Fitting a nanobody to a VOC domain-containing protein

This site on a VOC domain-containing protein poses a problem of mixed chemistry. Tyrosine rings, polar amides and charges of both signs lie close together across strands and loops. A binder has to cover the greasy surfaces without stranding polar groups that would otherwise bond to water.

Target sequence: MSPAMDTLGARERRIDYIEFASADLEASRAFFAQVFGWQFQAYGPDYLAFNDGRLDGGFYRAAAAPPADTGPLVVLYADDLAPVLEQFAAAGGQIVKPVFGFPGGSRFHFREPGGTTLAVWSERSV

Starting nanobody: QVQLQESGGGLVQPGGSLRLSCAASGTRSGFRHMGWYRQAPGKERELVASIVSIDFTYYAESVEGRFTISRDNVKNTLYLQMNSLKPEDTAMYYCRDVFSGSWGQGTQVTVSS

The predicted pose of the binder on its target:
Amino acid sequence: MSPAMDTLGARERRIDYIEFASADLEASRAFFAQVFGWQFQAYGPDYLAFNDGRLDGGFYRAAAAPPADTGPLVVLYADDLAPVLEQFAAAGGQIVKPVFGFPGGSRFHFREPGGTTLAVWSERSV
Amino acid sequence: QVQLQESGGGLVQPGGSLRLSCAASGTRSGFRHMGWYRQAPGKERELVASIVSIDFTYYAESVEGRFTISRDNVKNTLYLQMNSLKPEDTAMYYCRDVFSGSWGQGTQVTVSS
């Protein structure tokens, strides 16, 4: 893959930054670093910036976990869900919807330790 | 590849001002998570100021109210305006793109009477 991604030109009118509320910033950091390899930078005790290799974002401290099915669903991609699932419980993730199939692949939903629900999908069927 | 070049350091009296510049190329986040760090002799590098998110910047407590980080996207340059300088601000100042891990070569700031 060439470094042809022009992040300045490709940003126009696209999703450019995502922020999550977290009831436990260190637990969120550890989970996403362990399972998905995200990089983190703290800015004071109440904010963590992250980069997932494609997108910048942040976690901010919240007093309570977000309600389970509120807000947009962020869906991550993995080539194979099995290795991700093997790492999941040890890292503090909670499966909310077990793996299910659909014509384009498979997906599961989870709650990360800071309280946000996300999903992971794969082009692989199960 | 991110390339960073600092300039604008020098010798200044207490209470004086300096403006540091960081010429940048290849940045991926439009100066987000870019910042200024400093290193005094015998100490570790410390974060001084950073552009953090789309709506705010971060400053270390020791410089808040005296230093201002800013950017000029036309010139591809990150700035640090340093006012009310104190001897404790004496250090080598570095520009960094946090998530690429890139550093500039540094520019010396010396505050002495």

All structures and binding outcomes here come from computer prediction, not from measurement. Numbering runs sequentially along each chain rather than following an antibody scheme. Every swap is in the nanobody, and each mutant is built on and compared with the baseline, the best design so far.

Mutant 1. R32→K changes a CDR1 arginine that forms salt bridges with target D16 and D56, bonds to the D16 backbone and rests on Y17, close to the like-charged R11. Computed binding holds steady, so the baseline stays. Lysine gives up those partners for a salt bridge with target D6 and remains near R11. The arginine's network may be worth less than it looks.

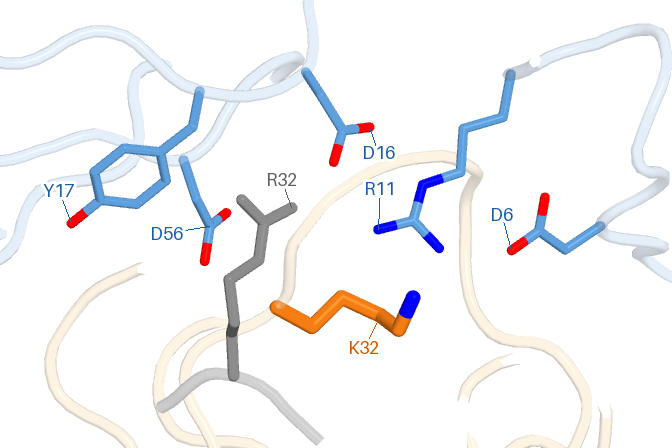
R32→K with target D6, R11, D16, Y17 and D56, showing the old side chain in gray, the new in orange and the target in blue. Dashes in these pictures mark polar contacts in a single prediction; the description keeps to bonds found in a majority of the models.

Mutant 2. S50→A removes a CDR2 hydroxyl that hydrogen-bonds to target Y43 as the serine lies against it. Predicted affinity rises, and this becomes the baseline. Alanine still touches Y43, while binder H33 takes over the hydrogen bond and binder Y37 gains one to target Q41. A small nonpolar group probably suits the ring when a neighbor can supply the polar partner.

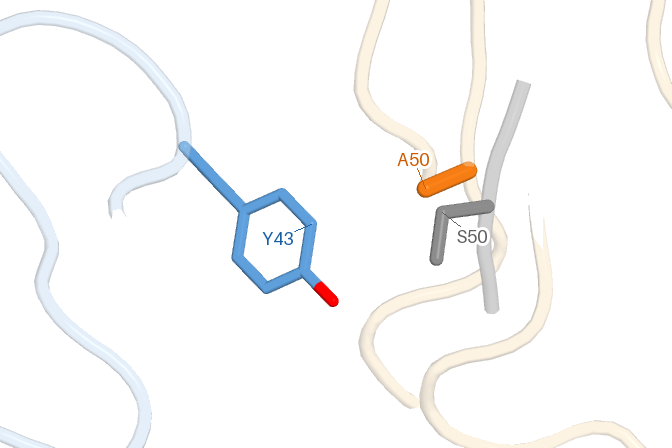
S50→A beside target Y43.

Mutant 3. R96→P replaces a CDR3 arginine that only grazes target Q41. Predicted affinity is essentially unchanged, and the swap is dropped. Proline makes no lasting contact, and binder H33 rearranges its bonding toward target Y17 and the Y43 link. Position 96 seems to contribute little directly.

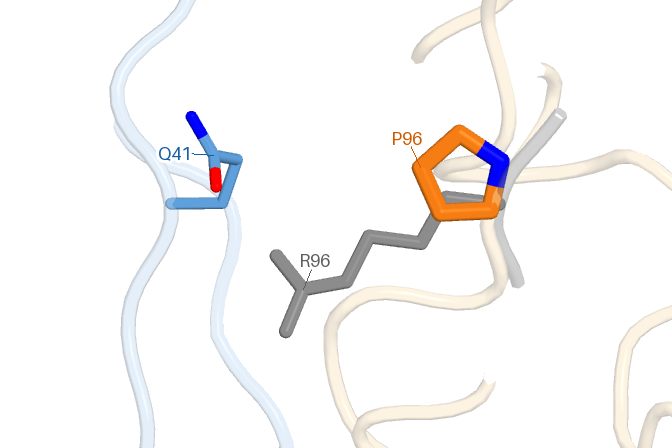
R96→P near target Q41.

Mutant 4. F99→H alters the CDR3 ring that lies across target Q39, F40, Q41, A49, F50 and N51. Computed binding goes down, so F99 stays. Histidine leaves that patch and hydrogen-bonds to target N51 and D56, while binder R28 loses a salt bridge to D56. The new polar bonds apparently cannot repay the loss of broad nonpolar packing.

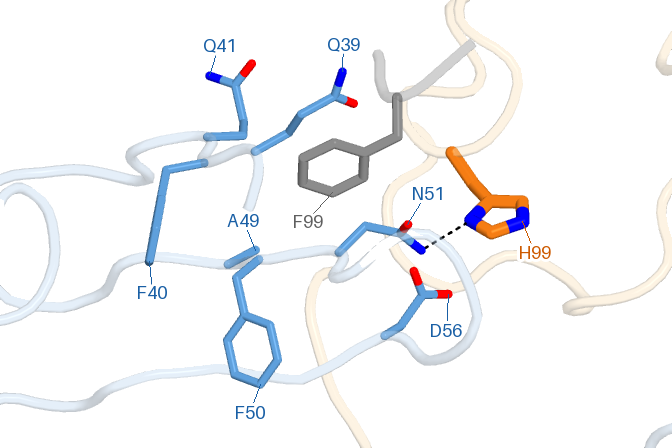
F99→H with target Q39, F40, Q41, A49, F50, N51 and D56.

Mutant 5. F99→S puts a small hydroxyl side chain in place of the same ring on the target's strands. Predicted affinity falls sharply, and the baseline is kept. No reliable bound arrangement emerges. Together with the histidine result, this suggests that the patch needs a large hydrophobic side chain to cover it.

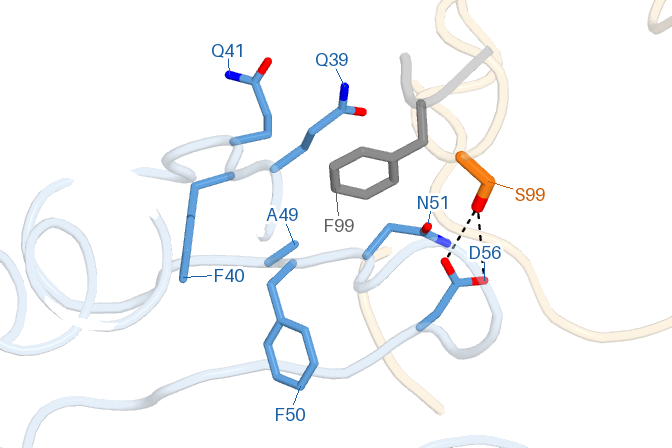
F99→S with target Q39 to Q41, A49 to N51, and D56.

Mutant 6. H33→N changes the CDR1 histidine that hydrogen-bonds to target Y43 and presses against Y43 and D56. Computed binding goes up, and N33 joins the baseline. Asparagine keeps only the hydrogen bond, and the links from binder R28 to target D56 and binder Y37 to target Q41 disappear. A compact amide may serve Y43 with less crowding, though the contacts alone do not explain the gain.

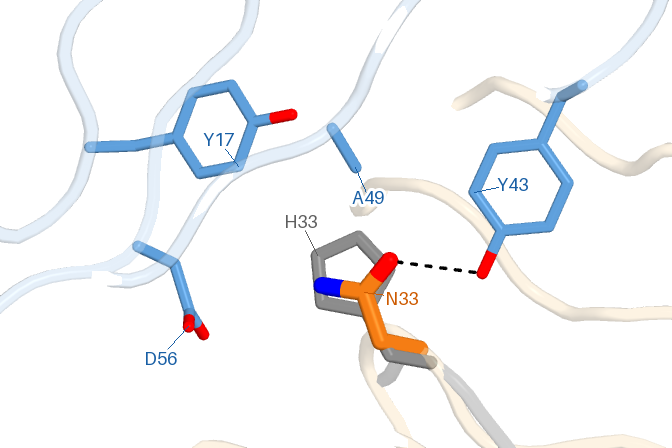
H33→N among target Y17, Y43, A49 and D56.

Mutant 7. F31→Y adds a hydroxyl to a CDR1 ring that has no stable contact with the target. The result is a steep fall in predicted affinity, and the baseline stands. Tyrosine finds no partner either, and hydrogen bonds vanish between binder S29 and target D56 and between binder N33 and target Y43. The harm is probably indirect, through a shift in the loop.

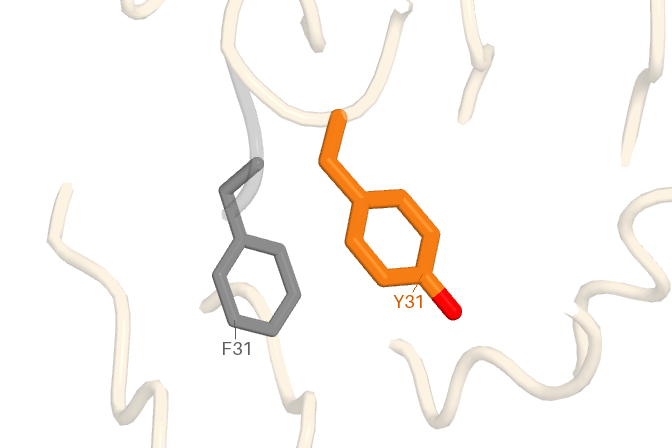
F31→Y, with no target residue close enough to draw.

Mutant 8. V52→P changes a CDR2 valine nestled against target Y43 and Y47. Computed binding goes down heavily, so valine is retained. Proline touches the same two rings, leaving the loss unexplained by contacts. Its different shape or its constraint on the backbone may spoil a close fit.

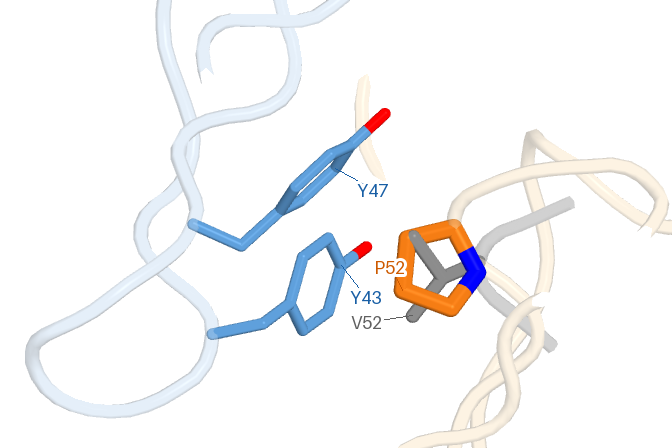
V52→P against target Y43 and Y47.

Mutant 9. R28→S + N33→K + F56→I + Y58→H spans CDR1 and CDR2. R28 skims target D6, T7 and L8, N33 bonds to target Y43, and F56 and Y58 lean on target Y47 and Y43, respectively. Predicted affinity falls a long way, and none of the swaps is kept. The complex has no dependable placement. Three swaps disturb partners of the target's tyrosines, a plausible cause, but none can be singled out.

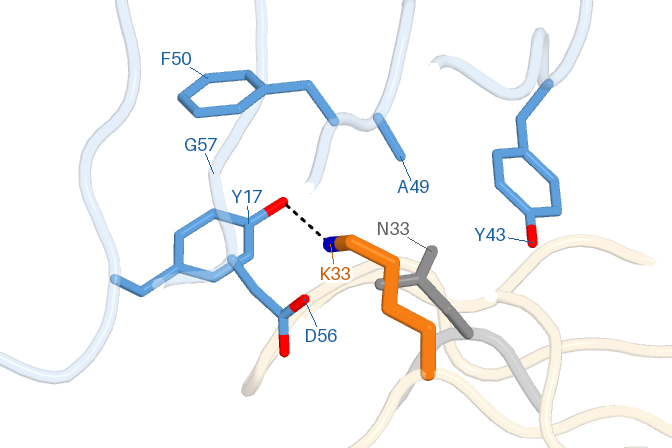
N33→K with target Y17, Y43, A49, F50, D56 and G57.

Mutant 10. R32→K + V52→L + Y58→W + F99→R touches all three CDRs. R32 pairs with target D16 and D56, V52 and Y58 both meet target Y43, and F99 covers the strand patch. Computed binding goes far down, leaving the baseline in place. The prediction settles on no trustworthy complex. Losing F99 is a likely contributor given its single swaps, although the larger residues at 52 and 58 may also matter.

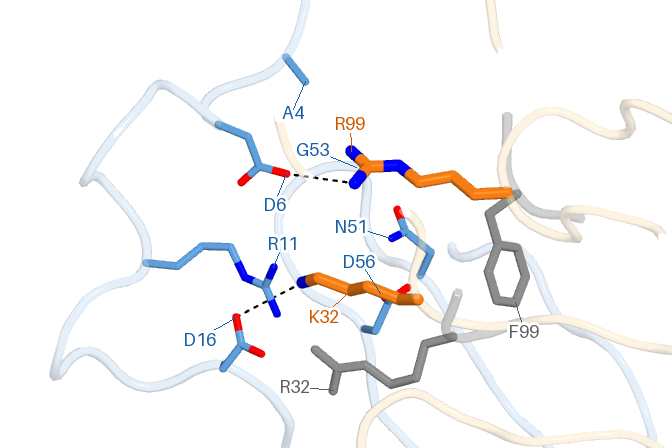
F99→R and R32→K with target D6, R11, D16, N51 and D56.

Mutant 11. F31→Y + R32→Y + I54→P + D55→T alters two residues each in CDR1 and CDR2. Only R32 has lasting contacts, with target D16, Y17 and D56, and it still sits near R11. Predicted affinity rises, and all four swaps enter the baseline. Y31 bonds to the backbone of target L8 and lies against L8 and R11. Y32 hydrogen-bonds to target R11 and D16 and packs against D16, Y17 and D56. P54 meets target Y17, while T55 has no steady partner.

A neutral tyrosine at 32 can bond to both charges without repelling R11, which might also let Y31 settle nearby. The credit belongs to the set, however. F31→Y was damaging alone, so its effect appears to depend on its surroundings.

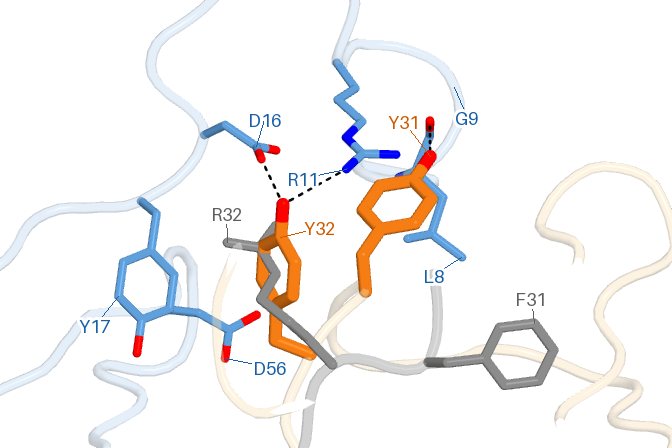
R32→Y and F31→Y with target L8, G9, R11, D16, Y17 and D56.

Mutant 12. Y31→W + N33→Y + S53→G + Y58→F changes residues that touch, in order, target L8 and R11, Y43, Y17, and Y43 again. There is a large drop in computed binding, and the baseline holds. W31 loses hold of the target, G53 only brushes Y17 and F58 stays on Y43. Y33 leaves Y43 for target Y17, A49, F50, D56 and G57, while binder F99 loses its contact with target Q41 and its backbone bond to Q39. The bulky Y33 may displace F99, though it is not tested alone.

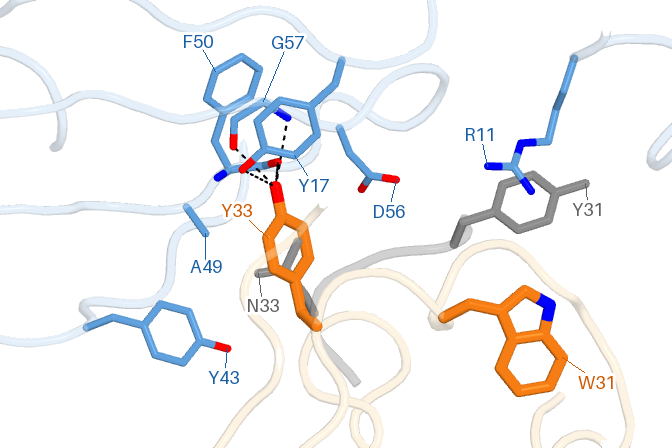
N33→Y and Y31→W with target R11, Y17, Y43, A49, F50, D56 and G57.

Mutant 13. Y31→E + P54→K + V98→N + F99→N puts charged or polar groups where the binder meets target L8 and R11, Y17, Q41, and the strand patch, respectively. Predicted affinity falls drastically, and the set is discarded. No credible binding geometry is found. Stripping away so much nonpolar surface, F99 included, is the likely cause.

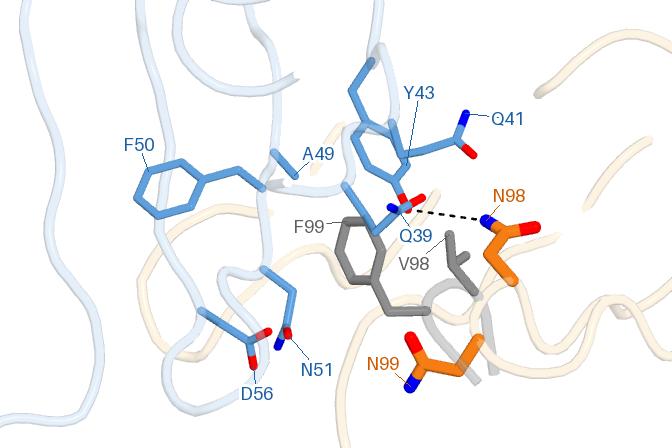
F99→N and V98→N with target Q39, Q41, Y43, A49, F50 and N51.

Mutant 14. S29→G trims a CDR1 serine that just reaches target N51. Computed binding stays about level, and so the baseline keeps serine. Glycine makes no persistent contact, which suggests that this side chain adds little.

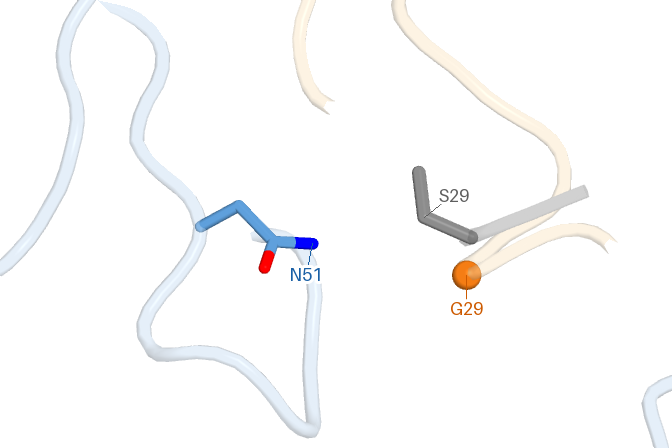
S29→G near target N51.

Mutant 15. S29→Y + V52→I + F56→L + F99→I changes that serine near target N51, two residues on target Y43 and Y47, and the ring on the strand patch. Computed binding goes down steeply, and nothing carries forward. Y29 reaches target P3, G53 and R54, and I52 keeps both tyrosines. But binder A50, L56 and Y58 no longer touch target Y43, and I99 covers only Q39, F50 and N51. Thinner packing in both regions could explain the loss, without identifying one culprit.

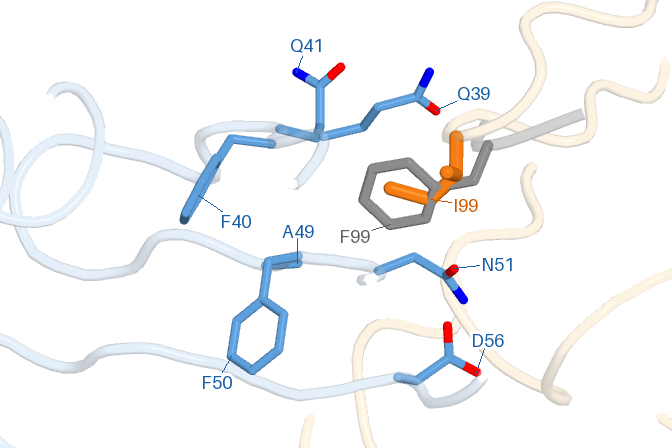
F99→I with target Q39, F40, Q41, A49, F50, N51 and D56.

Mutant 16. Y31→Q replaces the ring that bonds to the target L8 backbone and rests on L8 and R11. Predicted affinity hardly moves, and Y31 remains in the baseline. Glutamine keeps the R11 contact, the backbones of binder residues 31 and 32 bond to target D56, and binder S29 bonds to target N51. These links may compensate for losing L8, so a ring seems optional here.

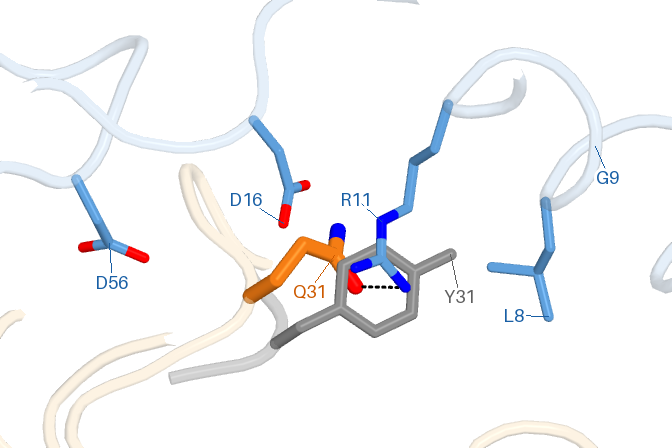
Y31→Q with target L8, G9, R11, D16 and D56.

Mutant 17. Y32→N + P54→F + R96→S + V98→S changes the tyrosine bridging target R11 and D16, the proline on target Y17, and two residues at target Q41. Predicted affinity falls far below the baseline, which is kept. N32 holds target Y17 and D56 but loses R11 and D16, while F54 stays on Y17. S98 bonds to target Y43 as binder N33 stops doing so, and binder F56 comes away from target Y43 and Y47. Weakening both the charged patch and the tyrosine contacts probably outweighs the new bonds.

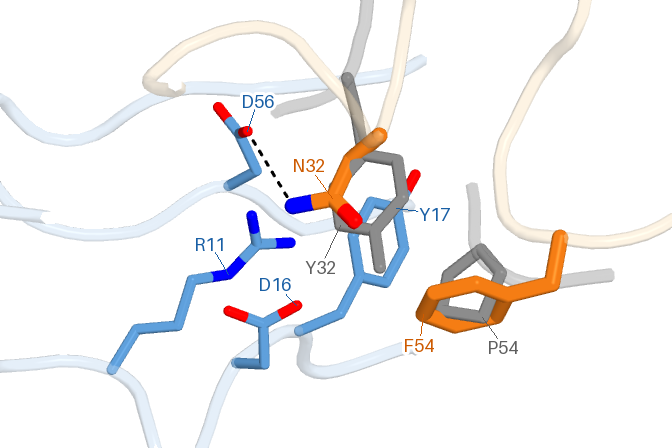
Y32→N and P54→F with target R11, D16, Y17 and D56.

Mutant 18. V52→I adds one carbon to the valine on target Y43 and Y47. Computed binding goes down by a wide margin, so V52 stays. Isoleucine touches both rings, and binder S29 and Y32 even gain bonds to target N51 and D56, so the contacts offer no clear explanation. As with proline, the likely issue is a space that closely matches valine's shape.

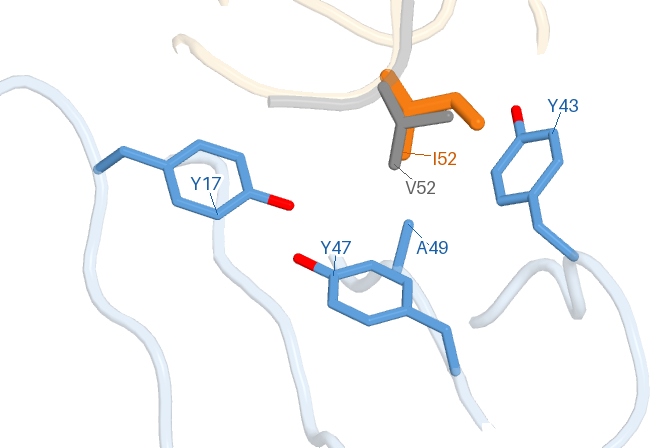
V52→I with target Y17, Y43, Y47 and A49.

The best design overall is mutant 11, which carries F31→Y + R32→Y + H33→N + S50→A + I54→P + D55→T. Its predicted affinity is far above that of the starting nanobody, and its interface is modelled with confidence.

Final nanobody: QVQLQESGGGLVQPGGSLRLSCAASGTRSGYYNMGWYRQAPGKERELVAAIVSPTFTYYAESVEGRFTISRDNVKNTLYLQMNSLKPEDTAMYYCRDVFSGSWGQGTQVTVSS

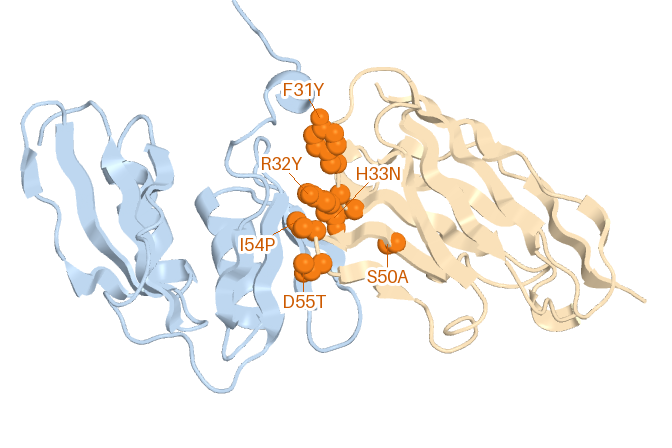
The whole final complex, with the target pale blue, the binder pale orange and side chains that differ from the start as orange spheres.

Against this target, the predictions favor three features. The first is a large nonpolar ring, F99, on the target's strands around Q39 to Q41 and A49 to N51, with binder V98 alongside. The second is a close fit around target Y43 and Y47: valine at binder position 52, alanine at 50 and a compact hydrogen-bonding asparagine at 33, flanked by L47, F56 and Y58. The third, supported only as part of a combined change, is a neutral tyrosine at 32 bridging target R11 and D16, with P54 on target Y17 and tyrosine or glutamine at 31. Binder positions 29 and 96 tolerate the single swaps tried there.

The predictions argue against small or polar residues at 99, even modest changes of shape at 52, and F31→Y on its own while R32 is present. Extra hydrogen bonds do not reliably raise computed binding, especially when they cost packing on the target's strands or tyrosines.